Student: How does a nanobody grip a site where greasy and aromatic side chains lie among charged ones, spread over helices, strands and loops? The target is the ribosomal subunit interface protein from the pseudomallei group.

Target sequence: MKLPLEISIQGMPRSAALEEAIARHAAKLERYCAEIIRCRVSVILDDKHKHQGKPFDVHVDVTIPGREIVSNRESDEDVYVALRDAFGNAERMLDDAASKRRDQTRRSA

Starting nanobody: QVQLVESGGGLVQAGGSLRLSCAASGFTFPILDMNWFRRAPGKEREFVAAILASDDDTFYTDSVQGRFTISRDHAKNTVSLQMNSLRPEDTAVYYCAANTYKRAKWDTYWGQGTRVTVSA

Co-folded model of the target and the binder:
């Protein structure tokens, strides 16, 4: 993988399956933006500090030229659901950012 | 009593195939993923393949991609590894592992392993 992927896992041990799933999702982000500078992913298991009973929290932070895309998702018993949802939202936000840039360029020109 | 039991290991010639199985029993709480790992003589244990409980999505280490297939039988609570086009470097003890989450605790359970030997 050519992106500078950073992974942080807190409150649970690192697992090969989780890291492989994160890497696959991060690689898919390139489909939506060719100019990704940095991708940072944080997975947090913290049952004591969640009022809604959703102990798994996934943060995806993608840096592109001129902005930062941040996507966060929570899940109650399946970290992989939170992971899929956070990256799905990040993909949509990247796609939206690309569309607005194209539209703005046409109108300004 | 929670238990993972691997079977299907053996001796096979290079280019051959084997199918490993892992039977899970005694789990009264959700399994999040099922995995195969392997340990070659004198080396550290390495990840081979995983299957997720939520959607049966699968992941493989690069060296086995396209040759190995992980699958799960939900009714029998078993996971399998179909190993095709075997190479001498696939020689290892293969371990089944399950990651679980219950009552704010992440736990990993391991089987005892099954030996695979691939002769040149």
């Amino acid at each position: 993988m050519k992106l500078p992927l950073e992974i942080s896992i807190q409150g649970m041990p690192r697992s090969a399956a989780l890291e492989e799933a994160i890497a696959r999702h991060a690689a898919k982000l390139e489909r939506y933006c060719a100019e990704i500078i940095r991708c940072r992913v944080s997975v947090i298991l913290d049952d004591k500090h969640k009022h809604q009973g959703k102990p798994f929290d996934v943060h995806v932070d993608v840096t592109i030229p001129g902005r930062e895309i941040v996507s966060n998702r929570e899940s109650d018993e399946d970290v992989y659901v939170a992971l899929r949802d956070a990256f799905g939202n990040a993909e949509r936000m990247l796609d939206d950012a690309a569309s607005k840039r194209r539209d703005q360029t046409r109108r300004s020109a | 009593q929670v238990q993972l039991v691997e079977s299907g290991g053996g001796l096979v010639q290079a280019g051959g195939s084997l199918r490993l199985s892992c039977a899970a029993s005694g789990f009264t709480f959700p399994i999040l993923d099922m995995n195969w790992f392997r340990r070659a003589p004198g080396k550290e244990r390495e990840f081979v393949a995983a299957i997720l409980a939520s959607d049966d999505d699968t992941f493989y280490t690069d060296s086995v991609q396209g040759r190995f297939t992980i699958s799960r039988d939900h009714a029998k609570n078993t996971v399998s590894l179909q190993m095709n086009s075997l190479r001498p470097e696939d020689t290892a003890v293969y371990y089944c592992a399950a990651n679980t989450y219950k009552r704010a605790k992440w736990d990993t359970y391991w089987g005892q392993g099954t030996r695979v030997t691939v002769s040149a």

Tutor: It has to cover nonpolar surface without stranding charges away from water or a partner. Every structure and binding outcome here is computed, not measured. Numbering runs sequentially along each chain, rather than by an antibody scheme. Each round changes the best binder so far, called the reference.

Student: How does Ser54Val, in CDR2, affect binding?

Tutor: Predicted binding improves, and this becomes the reference. Serine only grazes target Asp78, whereas valine rests against the target's helical Tyr80 and Val81. Covering those nonpolar groups probably helps, although binder Asp57 loses its salt bridge to target Arg24.

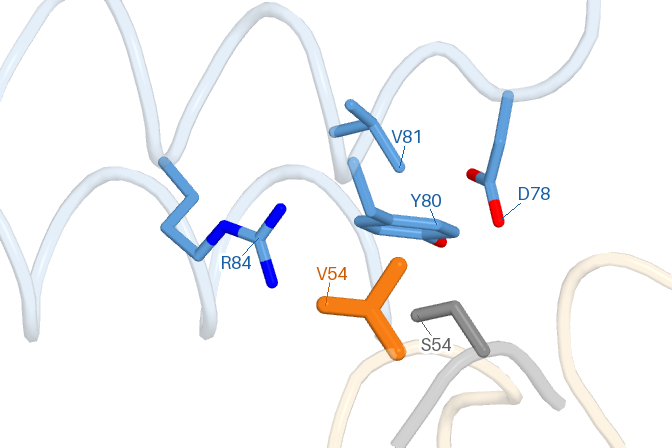
Ser54Val, with the old side chain gray, the new one orange, and target Asp78, Tyr80, Val81 and Arg84 blue. Each close-up shows one of several predicted models, with close polar atoms joined by dashes; a bond that most other predictions lack is treated as absent in the text.

Student: Is Asn35Arg, in CDR1, expected to raise affinity?

Tutor: No, a large decrease is expected. Asparagine just brushes target Ala17, and with arginine no reliable complex emerges. There may be no room for a long, charged side chain against that helix.

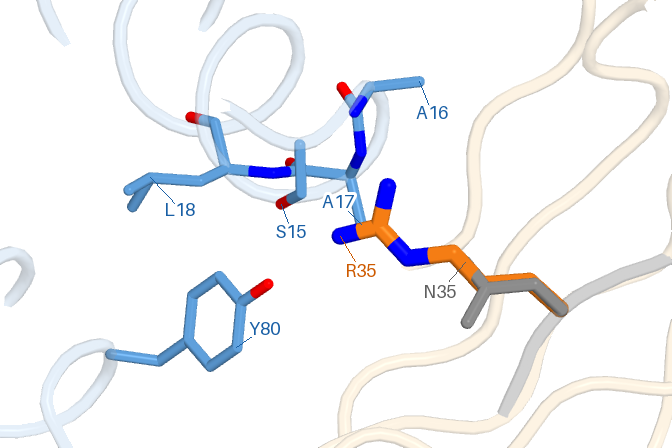
Asn35Arg overlaid on the reference pose, near target Ala16, Ala17 and Tyr80.

Student: Would Ala104Ser, in CDR3, impair recognition?

Tutor: No, predicted recognition holds about steady, and alanine stays. Both residues touch target Asp47. Serine adds a hydrogen bond to it, which may merely replace one with water.

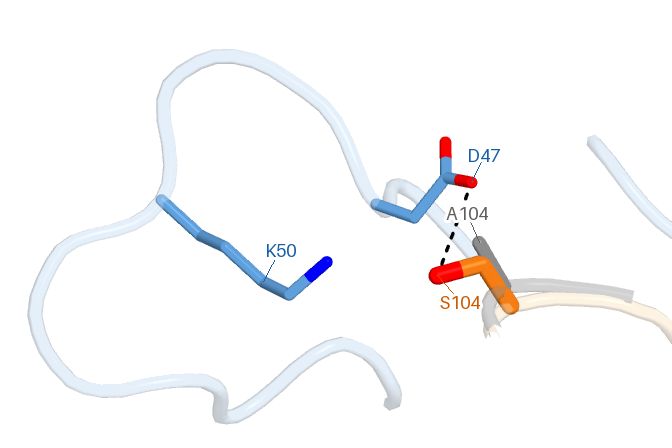
Ala104Ser with target Asp47 and Lys50.

Student: Any benefit from Phe59Asn, in CDR2?

Tutor: None, it is a predicted liability. The ring lies across target Glu20, Ala21 and Arg24. Asparagine keeps Glu20 and hydrogen-bonds to Arg24 but gives up Ala21, while binder Asp33 loses target Ala17. A broad ring seems to cover this helix better than a small amide.

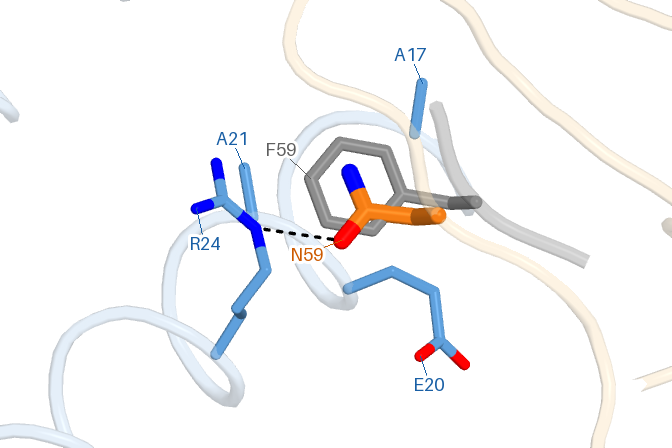
Phe59Asn with target Ala17, Glu20, Ala21 and Arg24.

Student: What does Leu32Phe do in CDR1?

Tutor: Modelled binding suffers badly. Leucine fits against target Asp78 and Tyr80, but the phenylalanine variant cannot be placed with confidence. Its rigid ring may be too bulky here.

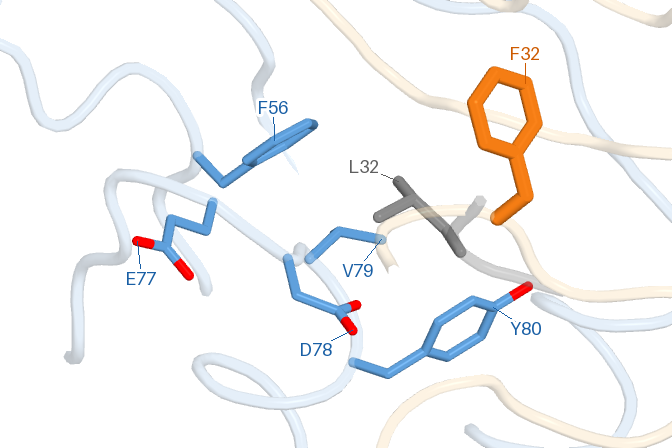
Leu32Phe overlaid on the reference pose, near target Phe56, Asp78 and Tyr80.

Student: Should Leu52Tyr, in CDR2, increase affinity?

Tutor: No, a steep drop is expected. Leucine leans on target Tyr80, and tyrosine yields no dependable binding geometry. A larger side chain with a polar tip plausibly spoils that fit.

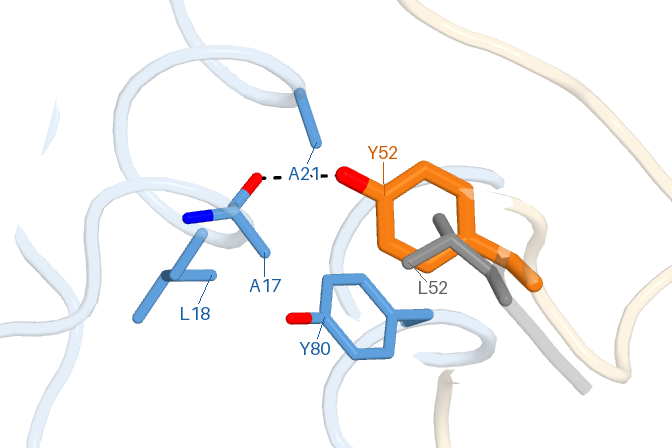
Leu52Tyr with target Ala17, Ala21 and Tyr80.

Student: Does Tyr101Ile, in CDR3, harm recognition?

Tutor: No, recognition is predicted to improve, making this the reference. Isoleucine keeps the target's strand residues Leu45 and Phe56 but releases its Pro55, which binder Ala104 picks up. Binder Leu32 reaches target Phe56, and binder Asp57 regains its salt bridge, though binder Trp106 loses target Val79. The smaller side chain may let its neighbours settle better.

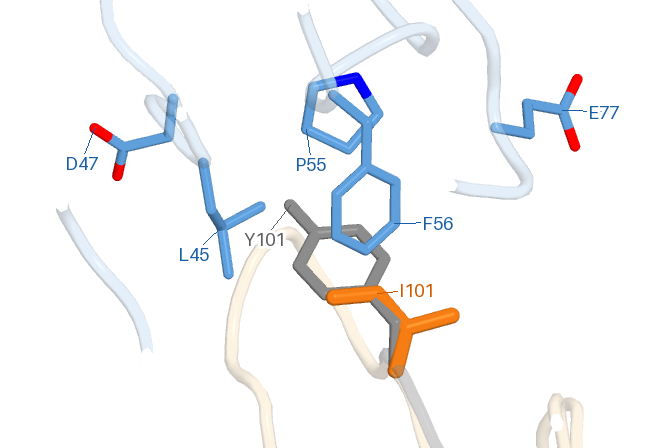
Tyr101Ile with target Leu45, Pro55 and Phe56.

Student: Is anything gained from Trp106Met, also in CDR3?

Tutor: No, it carries a predicted cost. Tryptophan spans target Met12, Pro13 and Phe56, and methionine trades Pro13 for target Leu45. Binder Leu32 also loses target Phe56, and binder Ala104 loses target Asp47. A flexible chain probably supports this patch less well than the broad indole.

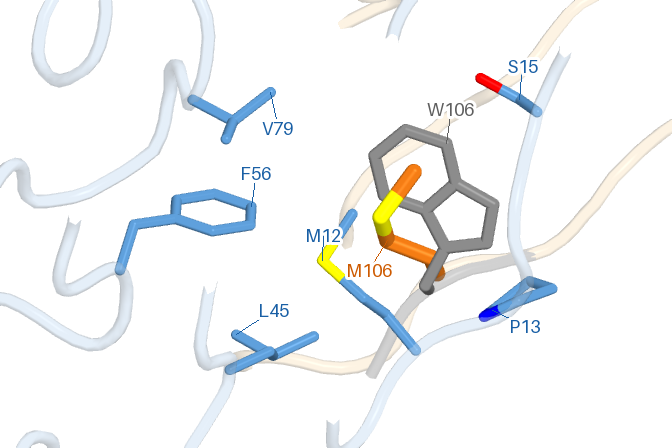
Trp106Met with target Met12, Pro13, Leu45 and Phe56.

Student: How would you characterise Ile101Val?

Tutor: Computed binding is essentially unaltered, so isoleucine remains. Valine holds target Phe56 but not Leu45, and the salt bridge from binder Asp57 drops out. The contacts do not explain why these losses cost so little.

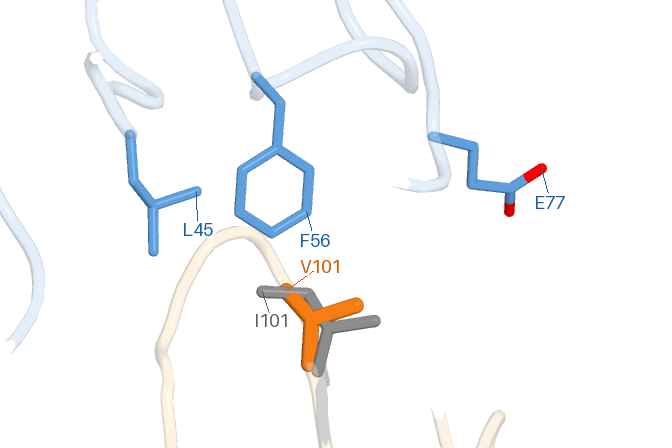
Ile101Val with target Leu45, Phe56 and Glu77.

Student: Is higher affinity expected from Asp57Gly, in CDR2?

Tutor: No, much lower affinity is expected. Aspartate pairs with target Arg24, and glycine leaves no trustworthy complex. Since that bridge disappears in earlier rounds without a net penalty, added loop flexibility may be part of the cause.

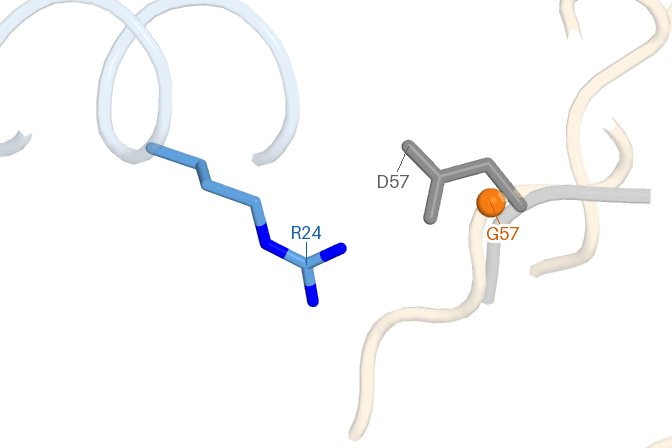
Asp57Gly overlaid on the reference pose, near target Arg24.

Student: Would Leu32Arg weaken recognition?

Tutor: Yes, severely, by prediction. Leucine now touches target Phe56, Asp78 and Tyr80, while the arginine variant finds no convincing placement. Together with the phenylalanine result, this suggests a space suited to a compact nonpolar group, despite the nearby acid.

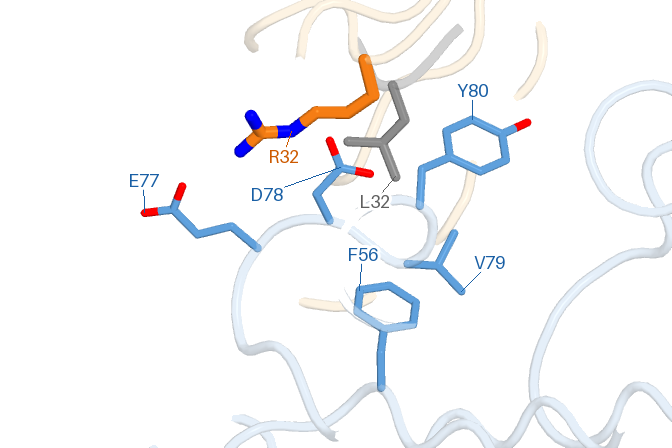
Leu32Arg with target Phe56, Asp78 and Tyr80.

Student: Does Asp33Gly, in CDR1, bring any benefit?

Tutor: None, it is a major predicted liability. Aspartate lies against target Tyr80 and hydrogen-bonds to it. Glycine has no side chain to do either, which may be why its binding mode is left uncertain.

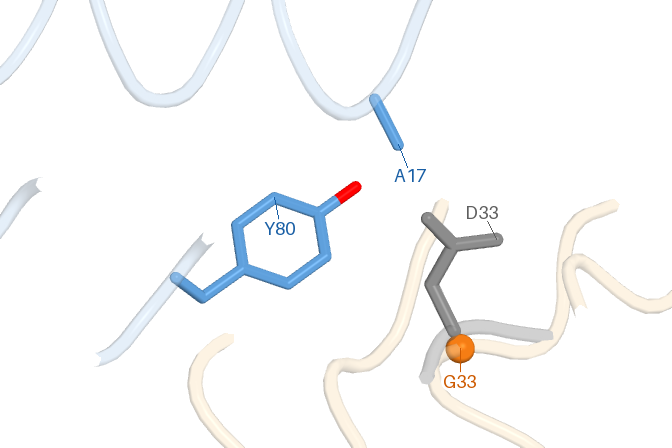
Asp33Gly overlaid on the reference pose, near target Ala17 and Tyr80.

Student: What is the effect of Ile101Phe?

Tutor: Predicted binding suffers greatly. Phenylalanine keeps target Leu45 and Phe56 and adds target Pro55, which binder Ala104 loses. This resembles the original tyrosine and suggests that branched aliphatic groups fit better than rings, though the contacts hardly explain so large a drop.

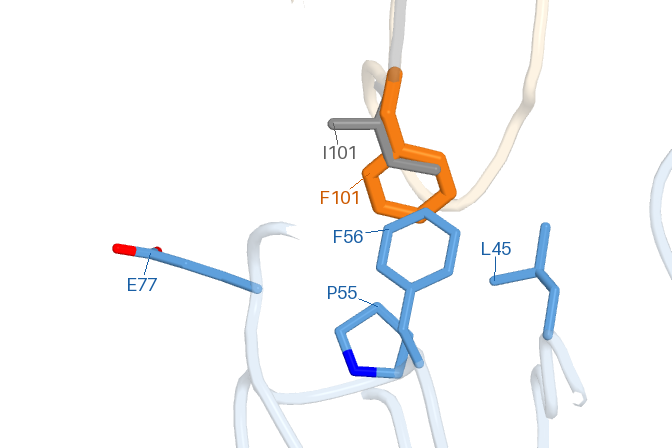
Ile101Phe with target Leu45, Pro55 and Phe56.

Student: Should affinity rise with Val54Asp?

Tutor: No, a sharp fall is expected. Valine sits against target Tyr80 in the reference, and aspartate gives no reliable arrangement. A carboxylate would cover that ring poorly and might be repelled by target Asp78.

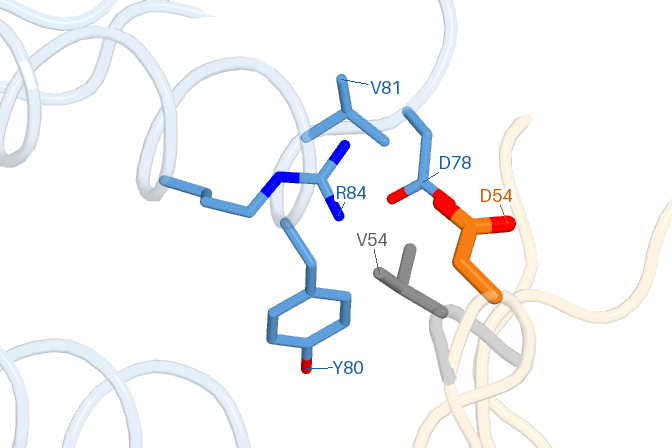
Val54Asp overlaid on the reference pose, near target Asp78, Tyr80 and Val81.

Student: Would Pro30Lys, in CDR1, impair recognition?

Tutor: No, modelled recognition improves, and this becomes the reference. Proline makes no lasting contact, whereas lysine lies along target Asp78 and forms a salt bridge with it. Elsewhere, binder Trp106 gains target Ser15 and binder Leu32 loses target Tyr80. The new charge pair is a likely source of the gain.

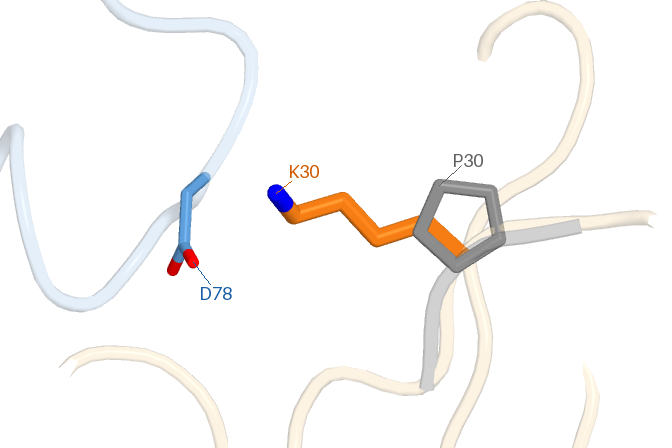
Pro30Lys with target Asp78.

Student: Any advantage in Phe59Tyr?

Tutor: Neither benefit nor harm is predicted, so phenylalanine stays. Both rings cover target Glu20, Ala21 and Arg24, and the hydroxyl appears to add little.

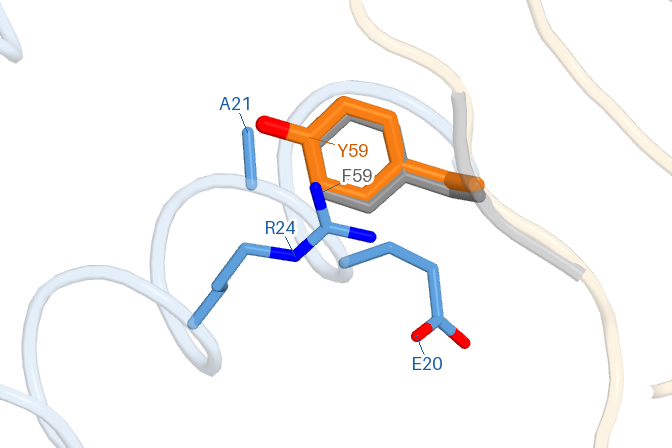
Phe59Tyr with target Glu20, Ala21 and Arg24.

Student: How does binding respond to Asn99Tyr, in CDR3?

Tutor: It is predicted to suffer heavily. Asparagine only skims target Ser15, and with tyrosine the complex is no longer well defined. A lightly touching position may still lack room for a ring.

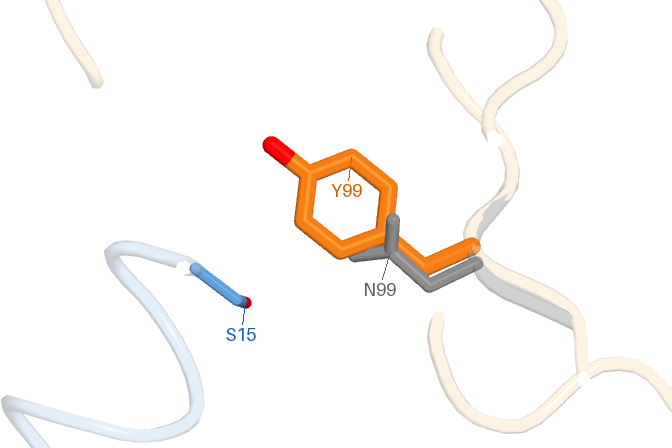
Asn99Tyr overlaid on the reference pose, near target Ser15.

Student: Which design ranks highest overall?

Tutor: Pro30Lys + Ser54Val + Tyr101Ile, which has a confidently modelled interface and far better predicted binding than the start.

Its sequence: QVQLVESGGGLVQAGGSLRLSCAASGFTFKILDMNWFRRAPGKEREFVAAILAVDDDTFYTDSVQGRFTISRDHAKNTVSLQMNSLRPEDTAVYYCAANTIKRAKWDTYWGQGTRVTVSA

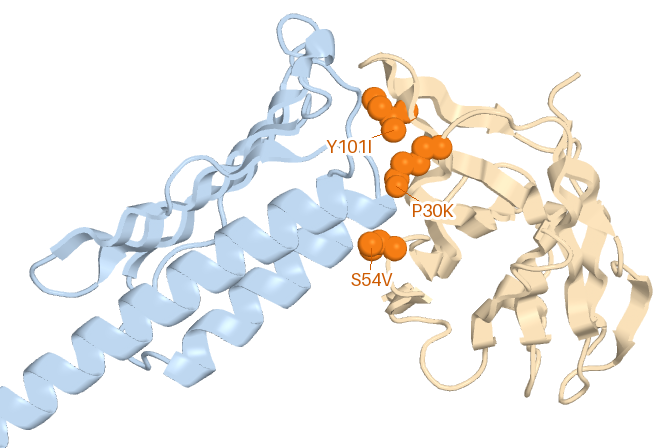
The whole final complex, with the target pale blue, the binder pale orange, and side chains that differ from the start as orange spheres.

Student: What does this target want from a binder?

Tutor: The predictions favor nonpolar cover with polar partners alongside. The target's patch around Met12, Leu45 and Phe56 suits a broad tryptophan at binder position 106 and isoleucine or valine at 101. The target helix bearing Glu20 and Arg24 suits phenylalanine or tyrosine at binder position 59, with aspartate at 57.

Around target Asp78 and Tyr80, they favor a binder with Lys30 for the salt bridge, Asp33 for the hydrogen bond, and leucines at 32 and 52. Valine is preferred at 54, although it is not among the final design's steady contacts.

They disfavor aromatic rings at binder positions 32, 52, 99 and 101, arginine at 32 or 35, aspartate at 54, glycine at 33 or 57, and giving up the rings at 59 or 106.